Editing a nanobody against a SnoaL-like protein

The target was a SnoaL-like domain-containing protein, with this sequence: MTNTGAAWLERYVRAWETNDPADIAEVFSEDAVYDYRPDGSDSVTGRDAIAADWAAEGDEPGTWTFEGSVLTESPGLVVVQGITRYPGHADYDNLWVVRLDDDGRATRFTEWCTERAG

The starting nanobody, numbered sequentially like the target, was: EVQLVESGGGLVEAGGSLRLSCVASGLTISDYALAWFRQVPGQEREFVSHIGRRRDIKYYADSVKGRFTISRDNAKNAMYLQMNELKPDDTAVYYCAAADTSGRDFDDPDGYIFWGQGTQVTVSS

Co-folded model of the target and the binder:
Amino acid sequence: MTNTGAAWLERYVRAWETNDPADIAEVFSEDAVYDYRPDGSDSVTGRDAIAADWAAEGDEPGTWTFEGSVLTESPGLVVVQGITRYPGHADYDNLWVVRLDDDGRATRFTEWCTERAG
Amino acid sequence: EVQLVESGGGLVEAGGSLRLSCVASGLTISDYALAWFRQVPGQEREFVSHIGRRRDIKYYADSVKGRFTISRDNAKNAMYLQMNELKPDDTAVYYCAAADTSGRDFDDPDGYIFWGQGTQVTVSS
């Protein structure tokens, strides 16, 4: 059986690797909201706006690694837990809360990103 | 009028520590990526550290990794550089800088719009 959350996560990581609008379109619905902070103080609304933001400020390919998996999921909701590493720089614990539509695209993505000690 | 003002520089013995501050006026630092660069006379400015606008992703030059820590305090409109285990090779004028976008060219001084006047750090052996 295809795991909907795991499939979404693979598309997210692919888009993160490429920063390509075509890949981003497989991840986010047209009206998606991307929350960089859980309190909603730094959010981007709309797939086109998210793609533009990634084109301007996305991580450079080859400069990061990610180890993560679906912590839990239910219909329309995926929680991802992982670690993002920037070799030679700093590492981050990630918790992502993802709302999915019936097509498996995120309608809302909210991240907690906490710098790892050390 | 936009101003970035560095402070906290000075003379310190090798192995010591300093904390640099950069206080902004005329701009809101939460809208900017921020960086520290340093320059020795006769050399180009050298990247030291960068903190991203959105997720506060931090980058460091190889020469300072593990010894320097960048941070920001948006409420105080300020950025900091904690410099530990200082070496004579860290002697330079340190500049803070701000860019309105870009986590990709974090180490390129040409990507930064606003610059401070610099503060001298001198590390004696």

All structures and binding outcomes here were predicted by computer, and none was measured.

The first trial, D56E/K58R in the binder's CDR2, ranked far worse than the starting design, which remained the parent sequence. Binder Asp56 had formed a salt bridge with target Arg37, while binder Lys58 had paired with target Glu115 and made a backbone hydrogen bond to target Tyr92. Both edits preserved charge but enlarged the side chain. No reliable pose emerged, so the loss could not be traced to either.

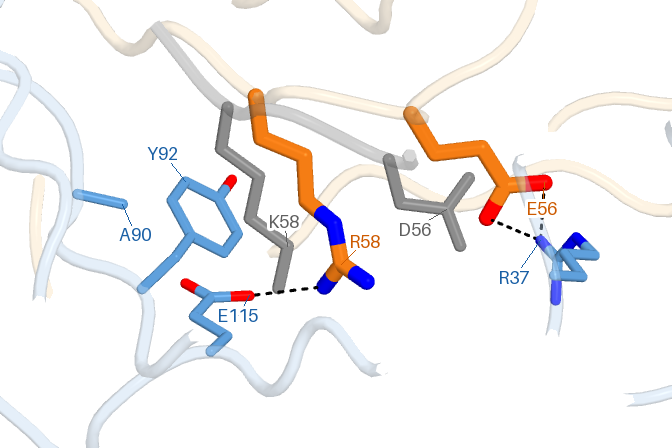
D56E/K58R near target Arg37, Tyr92 and Glu115, with old side chains gray, new ones orange and target residues blue. Each close-up shows one of several predicted models, with close polar atoms joined by dashes; only those that persist from model to model count as bonds in the text.

G52K/T101R was predicted to bind more tightly and became the parent sequence. In CDR2, Gly52 had made no steady contact, whereas Lys52 formed a salt bridge with target Asp59. In CDR3, Thr101 had rested against target Glu57, which Arg101 only grazed. Extra positive charge plausibly suited this acidic stretch, although the two edits were not separated and several neighboring contacts also shifted.

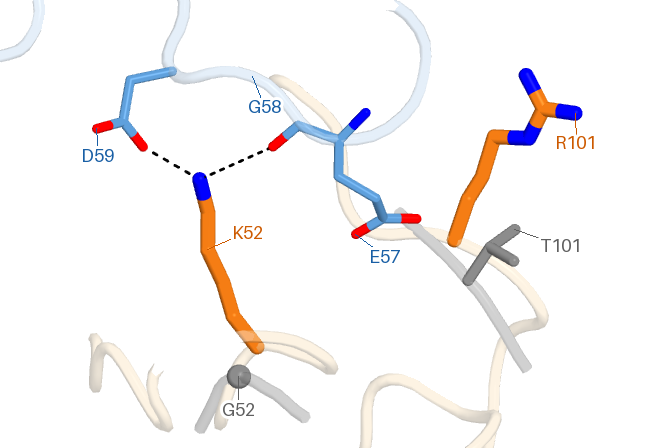
G52K/T101R with target Glu57, Gly58 and Asp59.

R54L, in CDR2, scored below the parent sequence and was dropped. Binder Arg54 had lain against target Tyr36 and formed salt bridges with target Asp42 and Asp53. Leucine still touched Tyr36, along with target Asp53 and Glu57, but offered these acidic surroundings no charge, which probably explained the decline.

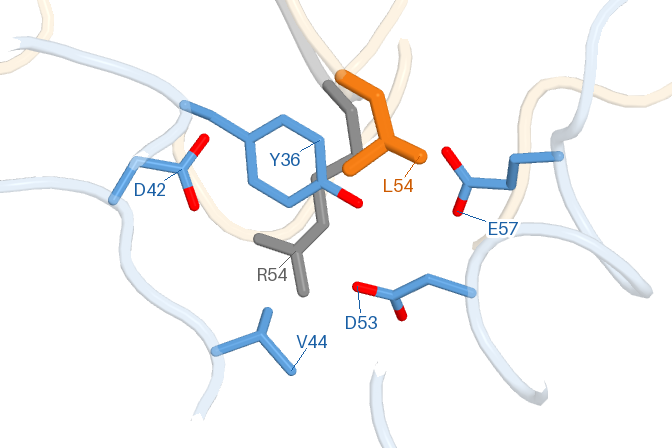
R54L with target Tyr36, Asp42, Asp53 and Glu57.

R104W, in CDR3, was predicted to boost binding and was carried forward. Binder Arg104 had leaned on target Glu60. Tryptophan spread across the target loop at Asp59, Glu60 and Pro61 and hydrogen-bonded to the backbone of target Gly58. Despite the loop's acidity, a broad ring with a hydrogen-bond donor apparently suited it better than a flexible positive side chain.

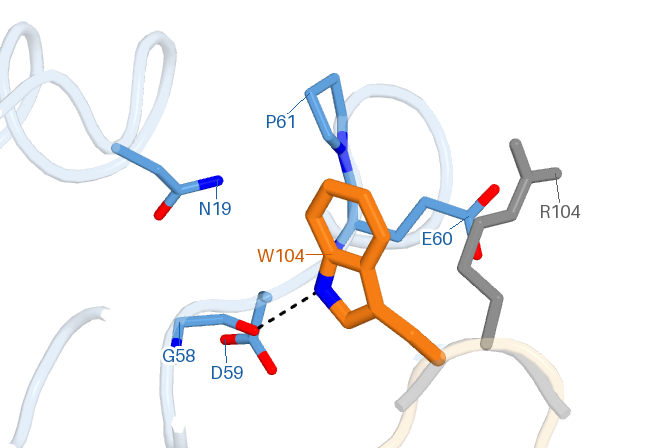
R104W with target Gly58, Asp59, Glu60 and Pro61.

D56R/G111S ranked better, and both edits entered the parent sequence. Binder Asp56 gave up its salt bridge with target Arg37, and Arg56 packed against that residue despite their like charges. CDR3 position 111 made no steady contact before or after. Meanwhile, target Asp59 switched its salt bridge from binder Lys52 to Arg55. These contacts did not clearly explain the gain, and neither edit could be credited alone.

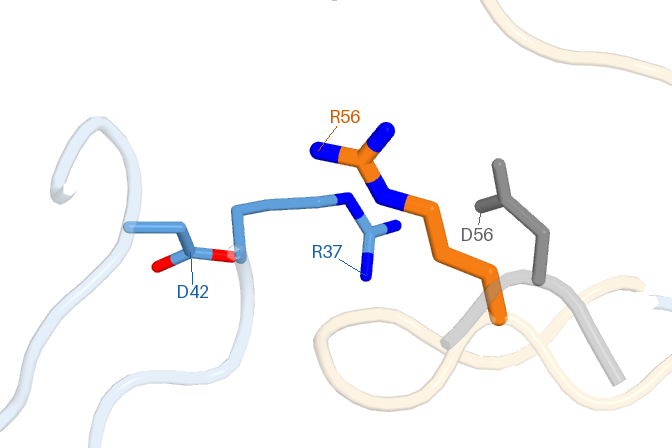
D56R with target Arg37 and Asp42.

With R53L in CDR2, the design was predicted to bind more weakly, so arginine stayed. Binder Arg53 had formed a salt bridge with Asp53 on a target helix. Leucine kept a backbone hydrogen bond to target Glu57 and packed against it, but this apparently did not make up for the lost charge pair.

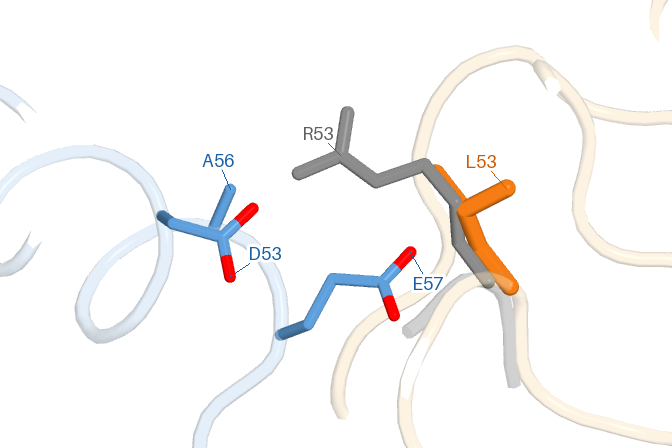
R53L with target Asp53, Ala56 and Glu57.

I57N/R101I ranked far worse and was discarded. Ile57 in CDR2 had nestled against target Tyr86 and Tyr92. Asparagine touched both and added a hydrogen bond to Tyr86. In CDR3, Ile101 kept little of the contact that Arg101 now made with target Ala56. Placing a polar amide against two aromatic rings may have been costly, but either edit could have contributed.

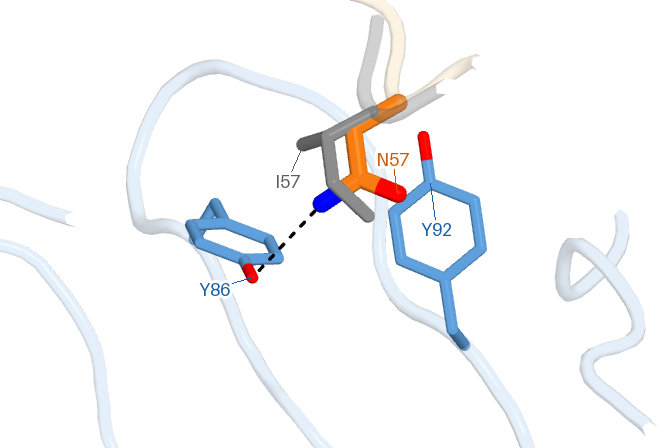
I57N with target Tyr86 and Tyr92.

I57Q alone also scored far below the parent sequence and was not kept. Like asparagine, glutamine contacted both target tyrosines and hydrogen-bonded to Tyr86. Elsewhere, binder Arg55 lost its salt bridge with target Asp59, and binder Tyr59 lost contact with Tyr86. The two amide variants suggested that this site favored a hydrophobic side chain, with a new hydrogen bond too little to repay the cost of burying a polar group.

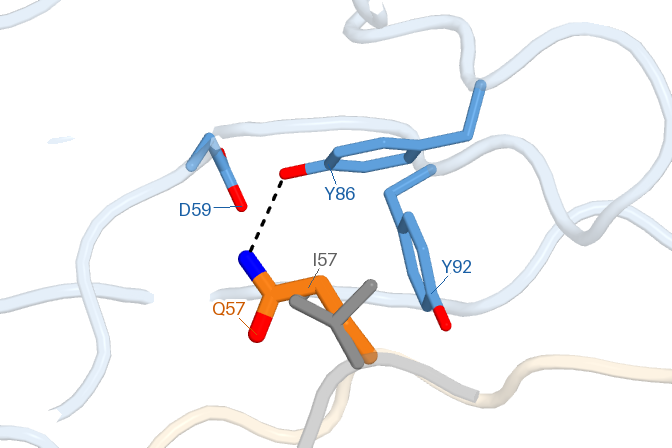
I57Q with target Asp59, Tyr86 and Tyr92.

R55H, in CDR2, was predicted to diminish binding greatly and was rejected. Binder Arg55 had packed on target Tyr36 while forming salt bridges with target Asp59 and Glu111. Histidine retained the Tyr36 contact but made only a hydrogen bond to Glu111. Shorter and usually neutral, it probably could not satisfy both acids, even though binder Lys52 resumed pairing with Asp59.

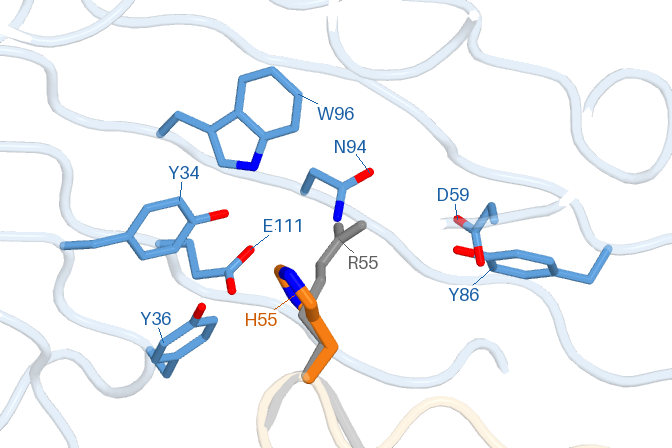
R55H with target Tyr36, Asp59 and Glu111.

Y59L/S102G ranked worse, leaving the parent sequence unchanged. Tyr59 in CDR2 had touched target Tyr86 and His89, whereas leucine reached only His89. CDR3 position 102 merely brushed target Ala56 and Glu57 in either form, but nearby binder Trp104 lost its hydrogen bond to target Gly58 and its contact with Pro61. Either the missing aromatic ring or a more flexible CDR3 might have been responsible.

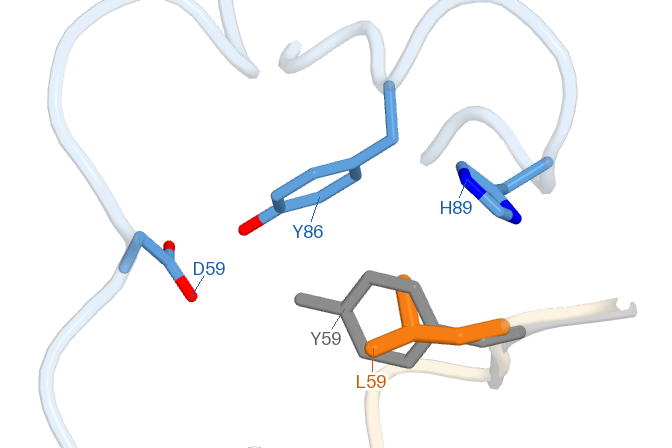
Y59L with target Asp59, Tyr86 and His89.

R54K scored about the same as the parent sequence, which was retained. Lysine preserved the packing on target Tyr36, the salt bridge with target Asp42 and a backbone hydrogen bond to target Glu57, losing only the bridge to target Asp53. Set beside the leucine result, this suggested that binder position 54 needed a long, positive side chain, but not necessarily both salt bridges.

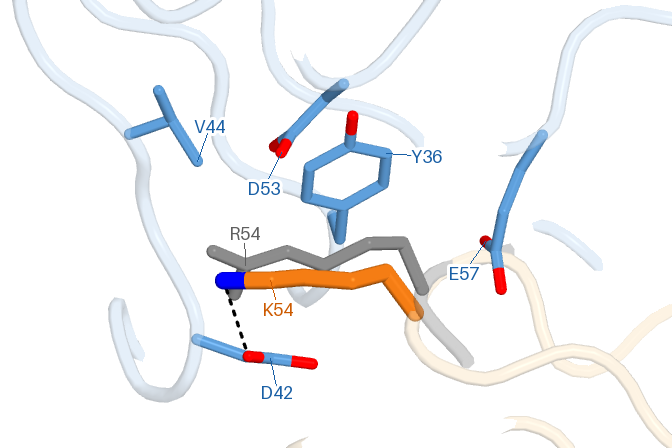
R54K with target Tyr36, Asp42, Asp53 and Glu57.

For F106T, in CDR3, the prediction was worse binding, and phenylalanine stayed. Binder Phe106 had packed against target His89, while threonine made no steady contact with the target. The small polar side chain presumably lacked the reach and flat surface needed to cover the histidine.

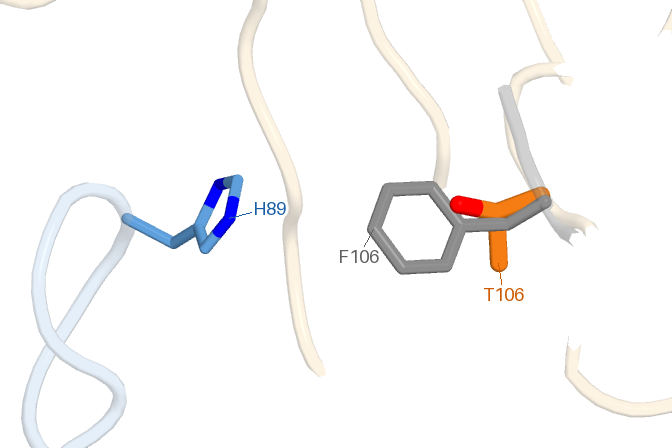
F106T with target His89.

K58R, this time on its own, ranked worse and was set aside. Arginine kept binder Lys58's backbone hydrogen bond to target Tyr92 and its salt bridge with target Glu115, but no longer packed against Glu115. Charge alone therefore seemed insufficient, and the slimmer lysine may have fitted better. This edit may also have contributed to the first trial's decline.

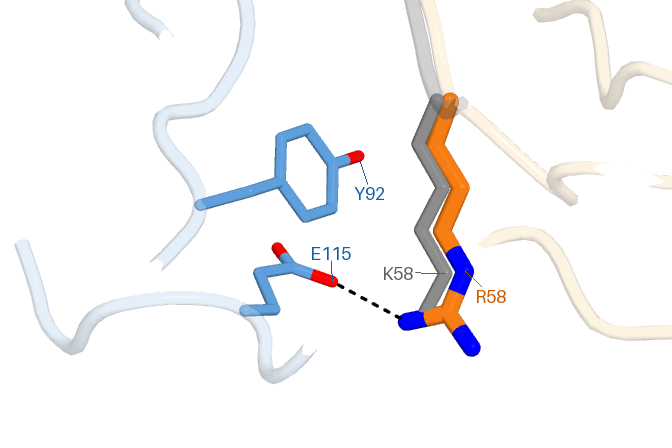
K58R with target Tyr92 and Glu115.

K52Y/K58V was predicted to bind far more weakly and was not adopted. Binder Lys52 had rested on target Glu57, and binder Lys58 had paired with target Glu115. The edits removed two positive charges facing acidic residues, a plausible cause, but the variant had no dependable pose from which to judge either change.

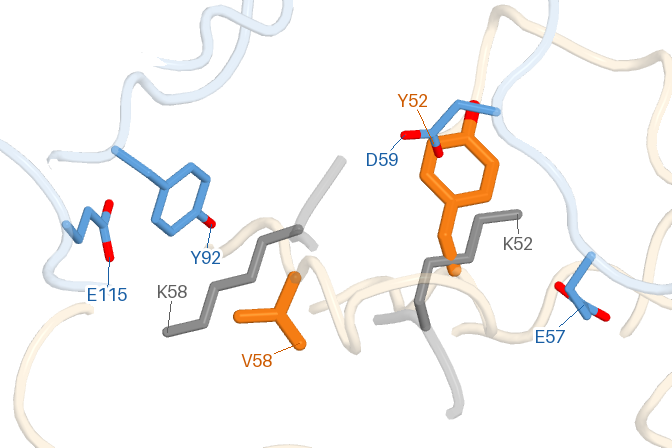
K52Y/K58V with target Glu57, Asp59, Tyr92 and Glu115.

R101S/W104R scored below the parent sequence and was dropped. Ser101 scarcely reached target Ala56, which Arg101 had packed against. Restoring arginine at binder position 104 gave up tryptophan's hold on the target loop from Gly58 to Pro61 and left no steady contact there. This agreed with the earlier gain from R104W, although this pair alone could not apportion the loss.

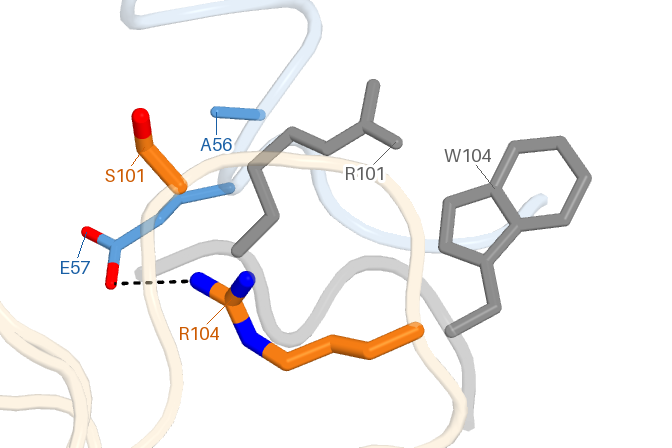
R101S/W104R with target Ala56 and Glu57, the old binder laid onto the new pose.

Y59L/R101G was predicted to bind worse, so the parent sequence stood. Binder Leu59 again touched target His89 but not Tyr86, and Gly101 barely met target Ala56. The binder's framework residue Lys65 also lost contact with His89. Two declines with Y59L hinted that the tyrosine ring mattered, though each came with a second edit.

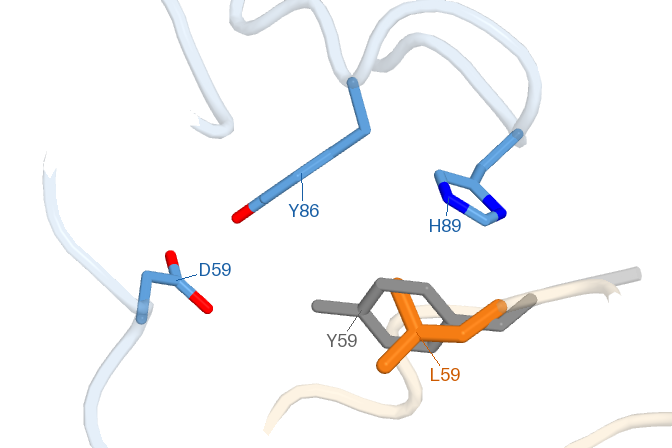
Y59L with target Asp59, Tyr86 and His89.

R101S alone ranked level with the parent sequence and was not carried forward. Serine gave up most of the contact with target Ala56, and binder Tyr59 lost its packing on target Tyr86, at no evident cost. The decline with R101S/W104R therefore probably came from losing Trp104. The result also cautioned against explaining the Y59L variants by the Tyr86 contact alone.

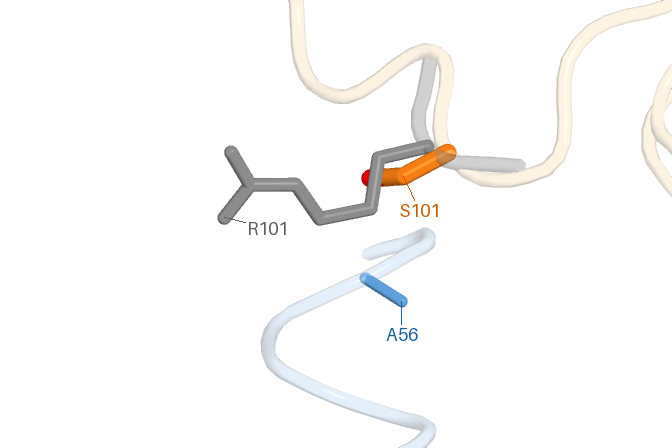
R101S with target Ala56.

The best design overall carried G52K/D56R/T101R/R104W/G111S. It had a confidently modelled interface and was predicted to bind far more tightly than the starting nanobody. Its sequence was: EVQLVESGGGLVEAGGSLRLSCVASGLTISDYALAWFRQVPGQEREFVSHIKRRRRIKYYADSVKGRFTISRDNAKNAMYLQMNELKPDDTAVYYCAAADRSGWDFDDPDSYIFWGQGTQVTVSS

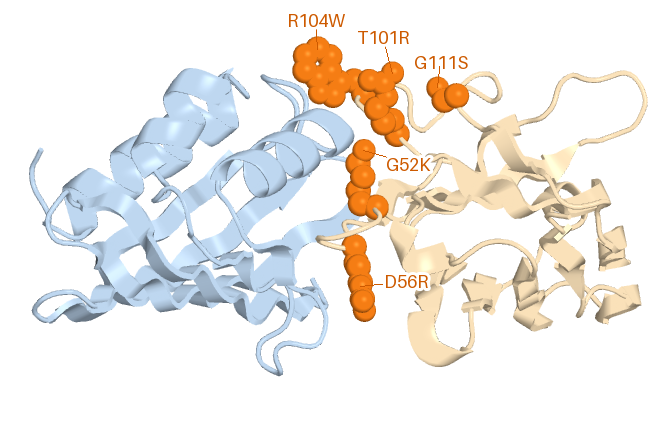
The final complex, with the target pale blue, the binder pale orange and side chains that differ from the start as orange spheres.

Against this target, the predictions favored a positively charged CDR2 facing the acidic residues. Binder Arg55 paired with target Asp59 and Glu111, binder Arg53 with target Asp53, and binder Lys58 with target Glu115. Position 54 accepted arginine or lysine beside target Tyr36 and Asp42. Binder Lys52 and Arg56 belonged to the best design, but their individual value was never isolated.

The predictions also favored hydrophobic and aromatic packing: binder Ile57 against target Tyr86 and Tyr92, binder Trp104 across the target's Gly58 to Pro61 loop, and binder Phe106 and, less certainly, Tyr59 against target His89. Binder position 101 tolerated serine as well as arginine. The changes to avoid were polar amides at binder position 57, histidine at 55, leucine at 53 or 54, loss of the ring at 104 or 106, and even the seemingly conservative arginine at 58.